Designing a minibinder for Campylobacter LprI domain protein

The target is the lysozyme inhibitor LprI N-terminal domain-containing protein from Campylobacter.

Target sequence: MKKIILTLSMLLTSTFAVDCDNAFIKAVVSMIDEPAPTRVDENSVITGATCENETLKTTFVINDSEDIKFSKFTKEQVDEFKRMQTEMLKEDFCSSKNPLIDKASWIYNYENGKNFTVINLTKEDCK

Starting binder: DVEKYKEKLEIAAKSGDKESFLELGAEVYEDLEGEGYSEDEILEVLKEILIEYVEFEEEEEEQ

Predicted starting complex, target first:
């Protein structure tokens, strides 16, 4: 009797705590995904967003411009982009303006679909 | 109606607690669903609430 009642109670609690099913999380995803494609600057377009495994995933296409030829980046230049972009993303991700997202991934792909880089952050990175 | 949630939004914002925001979102959804609104309509209200929150936080940072 006690084990059955306790197990049922724990199951109900678990089903209520899923972040990707929460309405505000869905609203954040929709805010990014619905207007996509969205040009951010000369070199990048947001193509969509999803929530998977409690992680907000945002996808980008990176394109060449007259000033910056991302298709010509060496591995060292890609790594430098990742370091610089991570610091910029952390500023907003770790701020009080983000009370909702504990795990995020930014996926940058070339126009041909090949991956340029992926940036992953969790709130552990804000310490 | 976004106005009726502004006070609760301010309470959640002062706490800064993720759970307070998740509870607010669930409350808004349940209220509007009970009034017959579609999910798409409810999500638009929640987006407006999030925009209000971001504006509130930007004002706090300037002080």
């Amino acid at each position: 009797m006690k084990k059955i009642i306790l197990t049922l109670s724990m199951l109900l609690t678990s089903t209520f705590a899923v972040d990707c099913d929460n309405a505000f999380i869905k609203a954040v995803v929709s805010m990014i995904d619905e207007p996509a494609p969205t040009r951010v600057d000369e070199n990048s377009v947001i193509t969509g967003a999803t929530c998977e495994n409690e992680t907000l995933k945002t996808t980008f296409v990176i394109n060449d411009s007259e000033d910056i030829k991302f298709s010509k980046f060496t591995k060292e230049q890609v790594d430098e982009f990742k370091r610089m972009q991570t610091e910029m993303l952390k500023e907003d991700f770790c701020s009080s303006k983000n009370p909702l997202i504990d795990k995020a991934s930014w996926i940058y792909n070339y126009e041909n679909g090949k991956n340029f880089t992926v940036i992953n952050l969790t709130k552990e990175d804000c310490k | 109606d976004v106005e009726k949630y502004k006070e609760k939004l301010e309470i959640a914002a002062k706490s800064g607690d993720k759970e307070s925001f998740l509870e607010l979102g669930a409350e808004v959804y349940e209220d509007l669903e009970g009034e017959g609104y579609s999910e798409d309509e409810i999500l638009e209200v929640l987006k407006e609430i999030l925009i209000e929150y971001v504006e509130f936080e930007e004002e706090e940072e300037e002080q």

Every structure and every effect on binding described here is computed by a prediction model rather than measured.

The first round makes two substitutions, F21S and I49H. Binder Phe21, on helix 2, rests against target Phe24, Pro99 and Leu100, while Ile49, on helix 3, meets the same Phe24. The pair is predicted to weaken binding greatly, and the binder can no longer be placed reliably. Putting two polar side chains against a hydrophobic patch is the likely cause, though their effects cannot be separated.

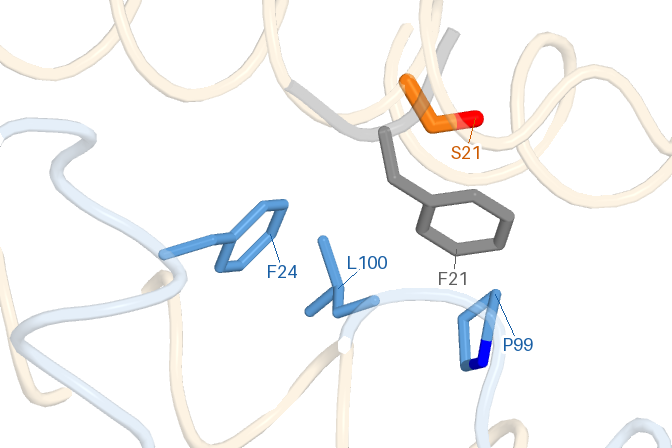
F21S overlaid on the earlier pose, with the old side chain gray, the new one orange, and target Phe24, Pro99 and Leu100 blue. The close-ups each come from a single predicted structure, whose polar contacts are dashed; the description keeps to bonds found in a majority of the models.

Round 2 returns to the starting design for I49L and E57Y. Binder Ile49 touches target Phe24, and Glu57, further along helix 3, hydrogen bonds to target Ser96 and lies against Lys97. Predicted binding weakens. Both new residues keep those contacts, while binder Leu22 loses target Leu100 and binder Leu50 gains neighbors, so the contacts offer no clear explanation.

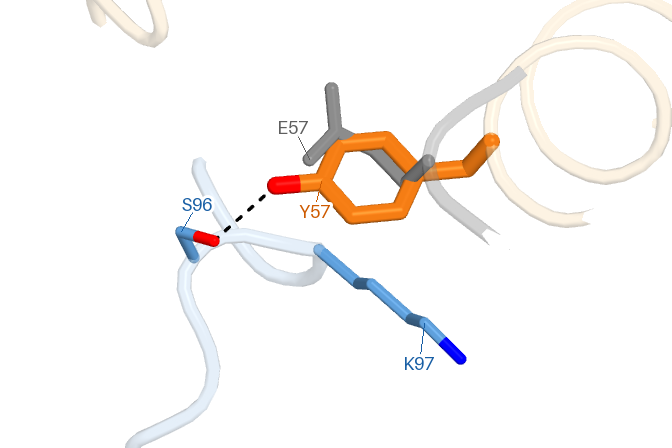
E57Y beside target Ser96 and Lys97.

Round 3 tries L50V alone, on helix 3, where the leucine sits against target Phe24 and Met31. It is predicted to weaken binding sharply. Valine still reaches both, but helix 2 loses some packing against target Asn22, Phe24 and Asp102. Being shorter, branched near the backbone and less suited to helices, valine may change how the whole binder settles.

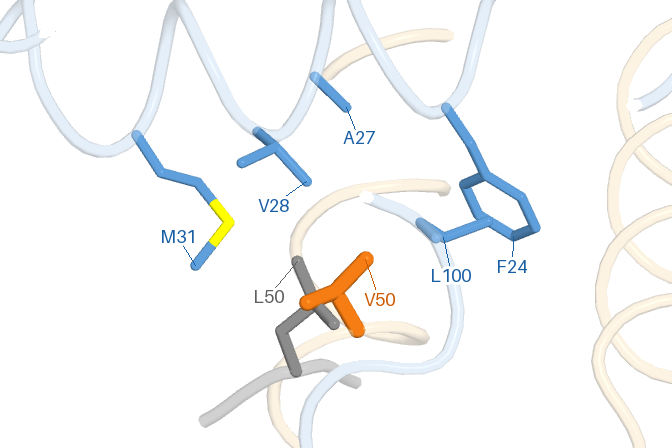
L50V among target Phe24, Ala27, Val28, Met31 and Leu100.

Round 4 combines K18R and E57V. Binder Lys18, on helix 2, forms salt bridges with target Asp19 and Asp102 and a hydrogen bond to the Leu100 backbone. Binder Glu57 contacts target Ser96 and Lys97. Together the substitutions are predicted to strengthen binding, and both enter the best design so far. Arg18 keeps the lysine's partners, and Val57 stays against the loop without the hydrogen bond to Ser96. Arginine's broad charged group may span the two aspartates better, or valine may fit the loop better, but neither is tested alone.

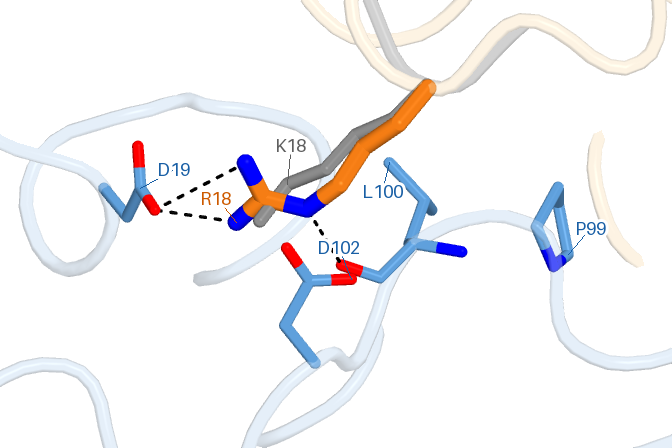
K18R with target Asp19, Pro99, Leu100 and Asp102.

Next come L22Y and K47F. Binder Leu22, on helix 2, nestles among target Asn22, Ile25 and Leu100. Binder Lys47, on helix 3, touches target Met31, hydrogen bonds to Ser30 and pairs with Glu34. The result is much weaker predicted binding. Phe47 lies on target Ala27 and Met31 but cannot replace the polar links. Tyr22 bonds to the Leu100 backbone, while binder Arg18 loses its own bond there and its bridge to target Asp19. Either change could be responsible.

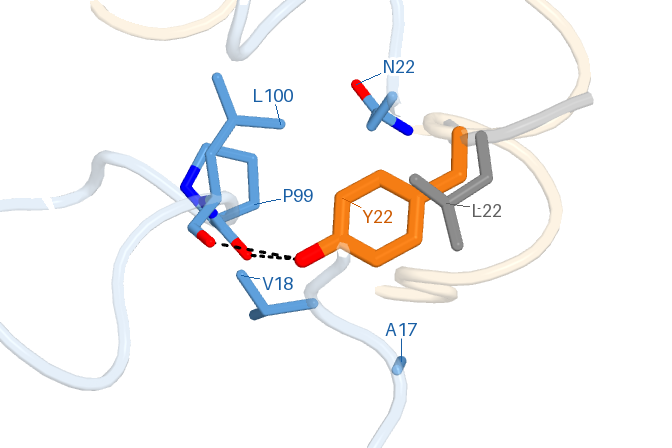
L22Y near target Val18, Asn22 and Leu100, with the old binder overlaid on the new pose.

Round 6 introduces R18Y and I51R. Binder Arg18 bridges target Asp19 and Asp102, whereas Ile51, on helix 3, only grazes target Met31. Binding is predicted to weaken severely, and no dependable arrangement of the complex emerges. A neutral tyrosine cannot form those salt bridges, a plausible cause, although the new charge at position 51 may contribute.

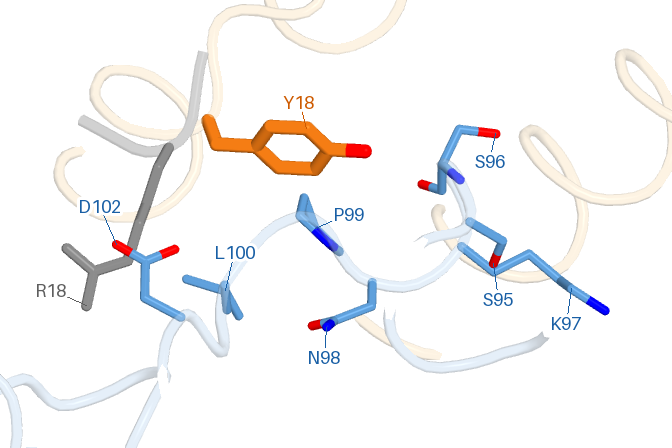
R18Y overlaid on the earlier pose, near target Lys97, Pro99, Leu100 and Asp102.

Round 7 pairs R18P with L43F, changing the same aspartate-binding arginine and a helix 3 leucine that leans on target Lys26 and Ala27. This is predicted to weaken binding greatly, leaving the binder's position uncertain. Proline removes the charge and tends to disrupt helices, which could be enough whatever the phenylalanine does.

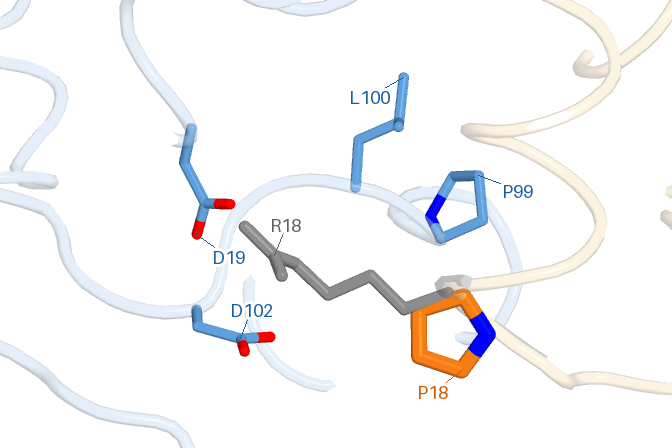
R18P overlaid on the earlier pose, near target Asp19, Pro99, Leu100 and Asp102.

In round 8 the substitutions are L22V and V57A. Binder Leu22 contacts target Asn22, Ile25 and Leu100, and binder Val57 contacts target Ser96 and Lys97. Predicted binding is far weaker. Both smaller side chains only brush the target, and binder Arg18 loses its bridge to target Asp19. They are probably too short to fill their sites.

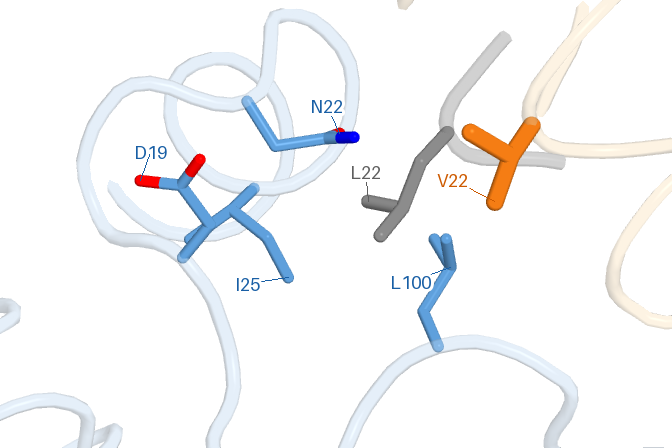
L22V with target Asp19, Asn22, Ile25 and Leu100.

Round 9 tests L22N and I51H, replacing the leucine beside target Asn22, Ile25 and Leu100 and the isoleucine at the edge of target Met31. The model predicts a large weakening of binding. The binder shifts, its new asparagine hydrogen bonding to target Asn22 and its histidine meeting target Lys2, and Arg18 again parts from target Asp19. A hydrogen bond may be poor compensation for leucine's hydrophobic packing.

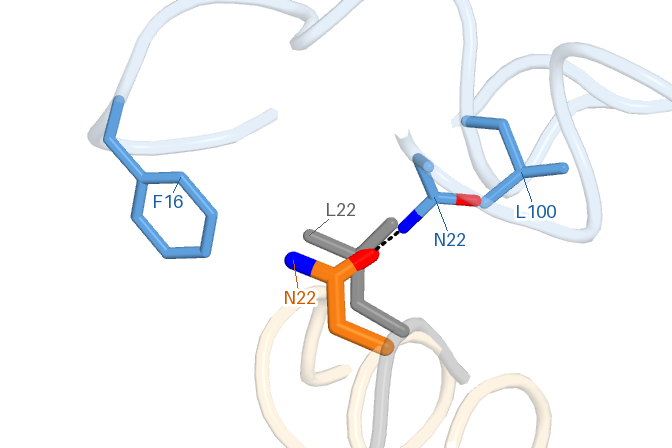
L22N near target Phe16, Asn22 and Leu100, with the old binder overlaid on the new pose.

Round 10 makes L43Y and Y53F on helix 3. Binder Leu43 touches target Lys26 and Ala27. Binder Tyr53 lies against target Lys97 and Pro99 and hydrogen bonds to the Ser96 backbone. These changes are predicted to weaken binding substantially. Phe53 keeps the packing but, lacking a hydroxyl, loses the bond. Tyr43 also reaches target Ala23, while binder Glu39 loses its salt bridge to target Lys26. Either missing polar link could matter.

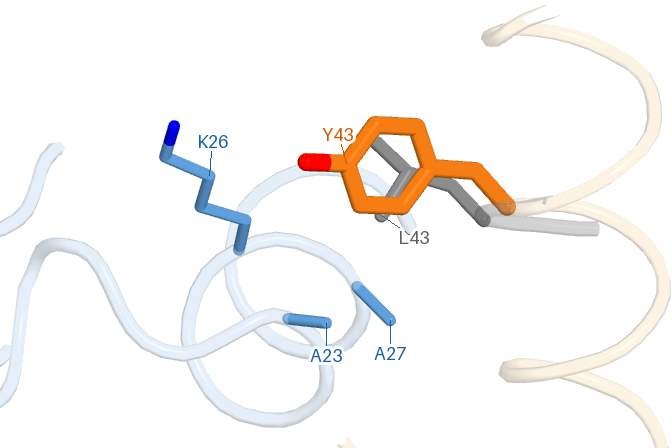
L43Y beside target Ala23, Lys26 and Ala27.

Round 11 combines K4R with L50V. Binder Lys4, on helix 1, has no lasting contact with the target, and in this design Leu50 touches target Phe24 and Leu100. Computed binding weakens markedly. Arg4 stays out of the interface, Val50 meets target Phe24 and Met31, and binder Leu22 loses target Ile25 and its backbone hydrogen bond to Asn22. Given round 3, the valine is the likelier cause.

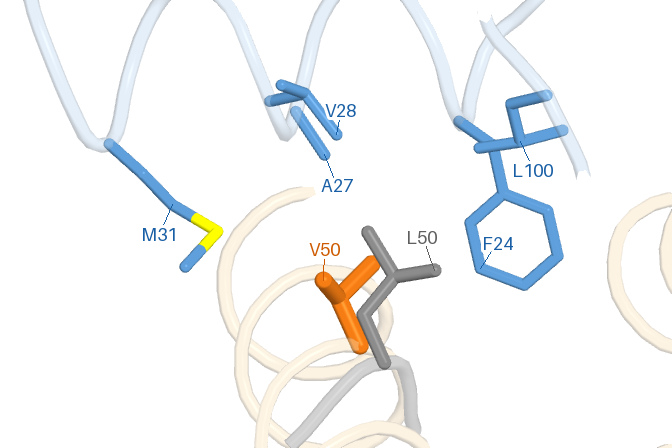
L50V surrounded by target Phe24, Ala27, Val28, Met31 and Leu100.

Round 12 makes the single substitution I49M, at a binder position facing target Phe24. It is predicted to strengthen binding, and joins K18R and E57V in the best design so far. Methionine keeps the Phe24 contact, and binder Lys47 now also touches target Ala27. A flexible, unbranched hydrophobic chain may mold itself to the aromatic ring more easily than isoleucine does.

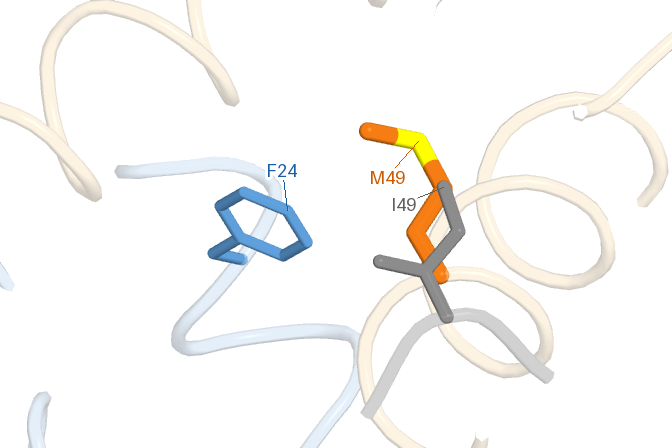
I49M next to target Phe24.

Round 13 brings Y29L and L43W. Binder Tyr29, on helix 2, covers target Ala23, and Leu43 sits on nearby target Lys26 and Ala27. Predicted binding falls steeply, with no trustworthy placement of the binder. Tryptophan may be too bulky against the target helix, or leucine may cover Ala23 poorly, but there are no contacts to decide between them.

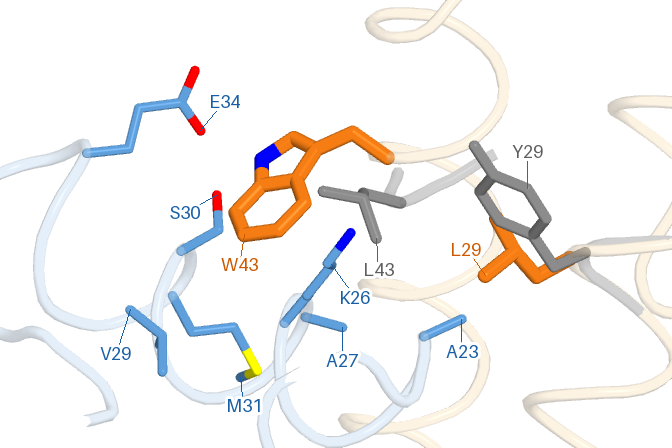
L43W and Y29L overlaid on the earlier pose, near target Ala23, Lys26, Ala27 and Ser30.

Round 14 applies L50V with Met49 now next door. Here the binder's leucine contacts target Phe24 and Met31. Once more the substitution is predicted to weaken binding greatly. Valine keeps both partners and adds target Val28, yet binder Arg18 loses its bridge to target Asp19 and its packing on Leu100 and Asp102. In all three backgrounds, contacts are lost on helix 2, suggesting that Leu50 helps seat both helices.

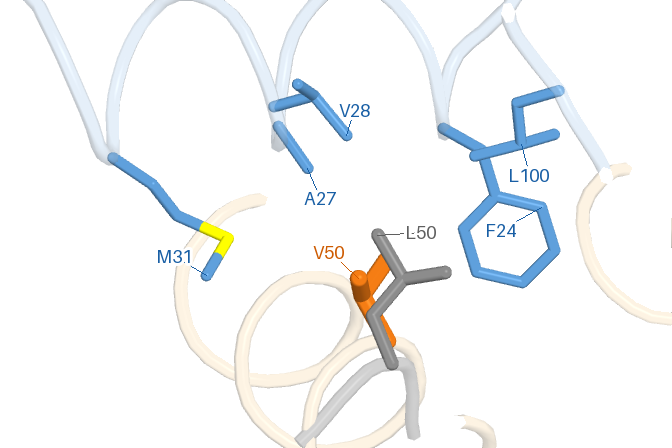
L50V facing target Phe24, Ala27, Val28, Met31 and Leu100.

Round 15 tries V57W, where the binder's valine meets target Ser96 and Lys97. A large loss of binding strength is predicted. Tryptophan retains only Lys97, and neighboring binder Glu58 loses its contact with that lysine. The double ring is probably too large to lie neatly along this loop.

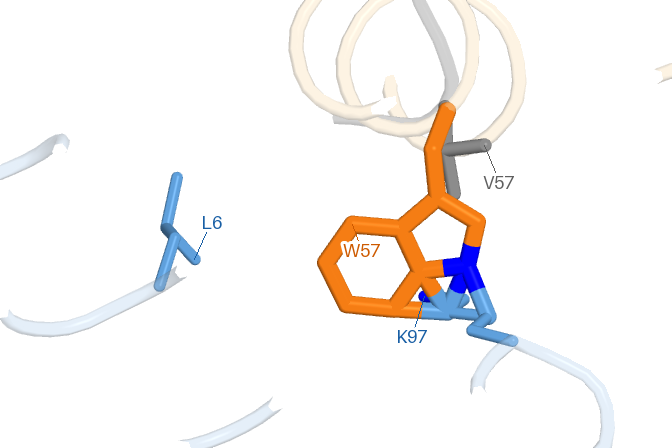
V57W near target Leu6 and Lys97, with the old binder overlaid on the new pose.

Round 16 changes two leucines, with L22H and L43M. The first touches target Asn22, Ile25 and Leu100, the second target Lys26 and Ala27. Binding is predicted to be much weaker. His22 keeps only Asn22, whereas Met43 keeps both partners, and the salt bridges from binder Arg18 to target Asp19 and binder Glu39 to target Lys26 disappear. Lost hydrophobic packing at position 22 would fit the earlier rounds, though methionine may share the blame.

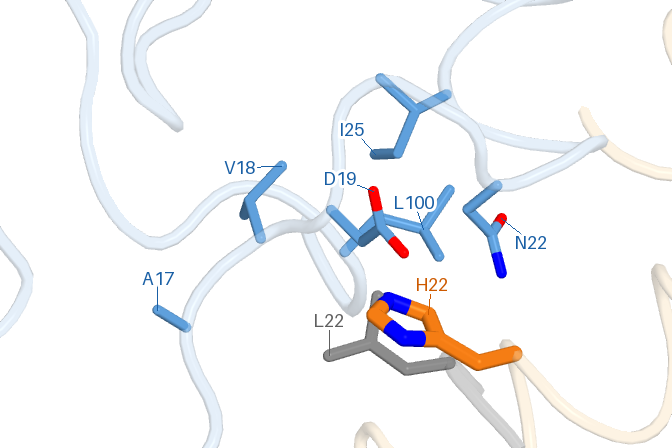
L22H with target Asp19, Asn22, Ile25 and Leu100.

Round 17 makes F21Y, adding a hydroxyl to the binder ring that sits among target Phe24, Pro99 and Leu100. This alone is predicted to weaken binding sharply. Tyrosine holds on to Pro99 and Leu100 but loses Phe24, and binder Leu22 comes away from Leu100. The site probably has neither room nor a suitable partner for a polar tip.

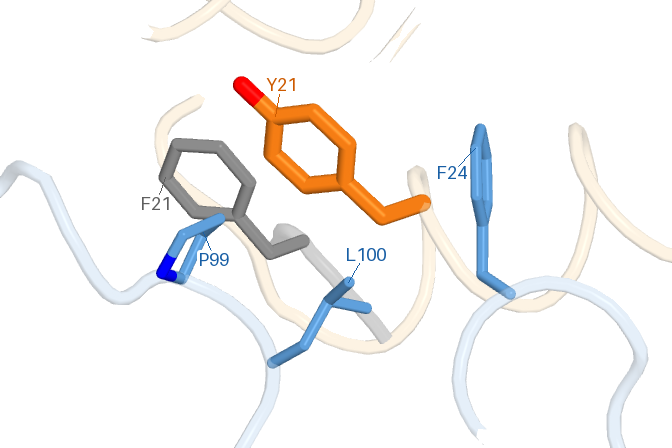
F21Y among target Phe24, Pro99 and Leu100.

Round 18 pairs E30F with L46M. Binder Glu30, on helix 2, makes no consistent target contact, while Leu46, on helix 3, presses on target Ala23 and Phe24. The prediction is far weaker binding. Phe30 finds no partner and Met46 keeps both, but binder Leu22 loses target Ile25 and Leu100, and binder Glu39 loses target Lys26. Local contacts do not explain those more distant losses.

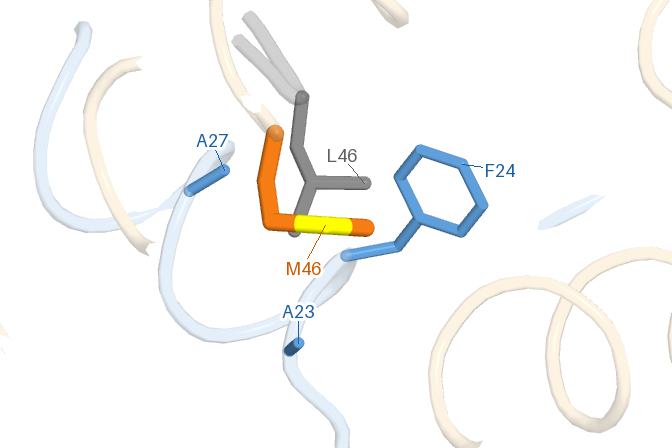
L46M beside target Ala23, Phe24 and Ala27.

The best design overall carries K18R, I49M and E57V, and is predicted to bind much more strongly than the starting design, with a confidently modelled interface.

Final binder: DVEKYKEKLEIAAKSGDRESFLELGAEVYEDLEGEGYSEDEILEVLKEMLIEYVEFVEEEEEQ

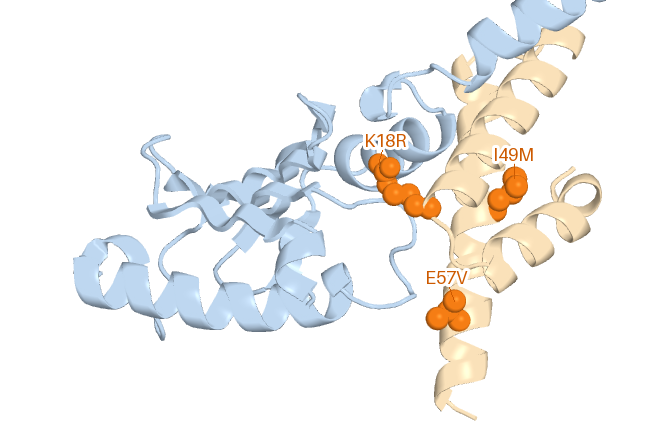
The final complex, with the target pale blue, the binder pale orange and the side chains changed from the start as orange spheres.

For this target, the predictions favor a close hydrophobic fit around its Phe24, Pro99 and Leu100, supplied by binder Phe21, Leu22, Leu24, Leu46, Met49 and Leu50. Single substitutions give the clearest lessons: phenylalanine over tyrosine at 21, methionine over isoleucine at 49, and leucine over valine at 50. Leucine also appears preferred at 22, 43 and 46, although those positions only change alongside others.

Around that center, the favored design matches the target's charges. Binder Arg18 offers a long positive side chain to target Asp19 and Asp102, binder Glu39 pairs with target Lys26, and binder Lys47 with target Glu34. Along the target's Ser96 and Lys97, binder Tyr53 provides a ring and a hydrogen bond, and position 57 does better with compact valine than with tryptophan.

The predictions argue against polar or shortened side chains in the hydrophobic center, aromatic rings at binder position 43, and losing the positive charge at 18. They also counsel against judging a substitution only by its neighbors, since several that keep their own contacts come with lost packing or salt bridges elsewhere.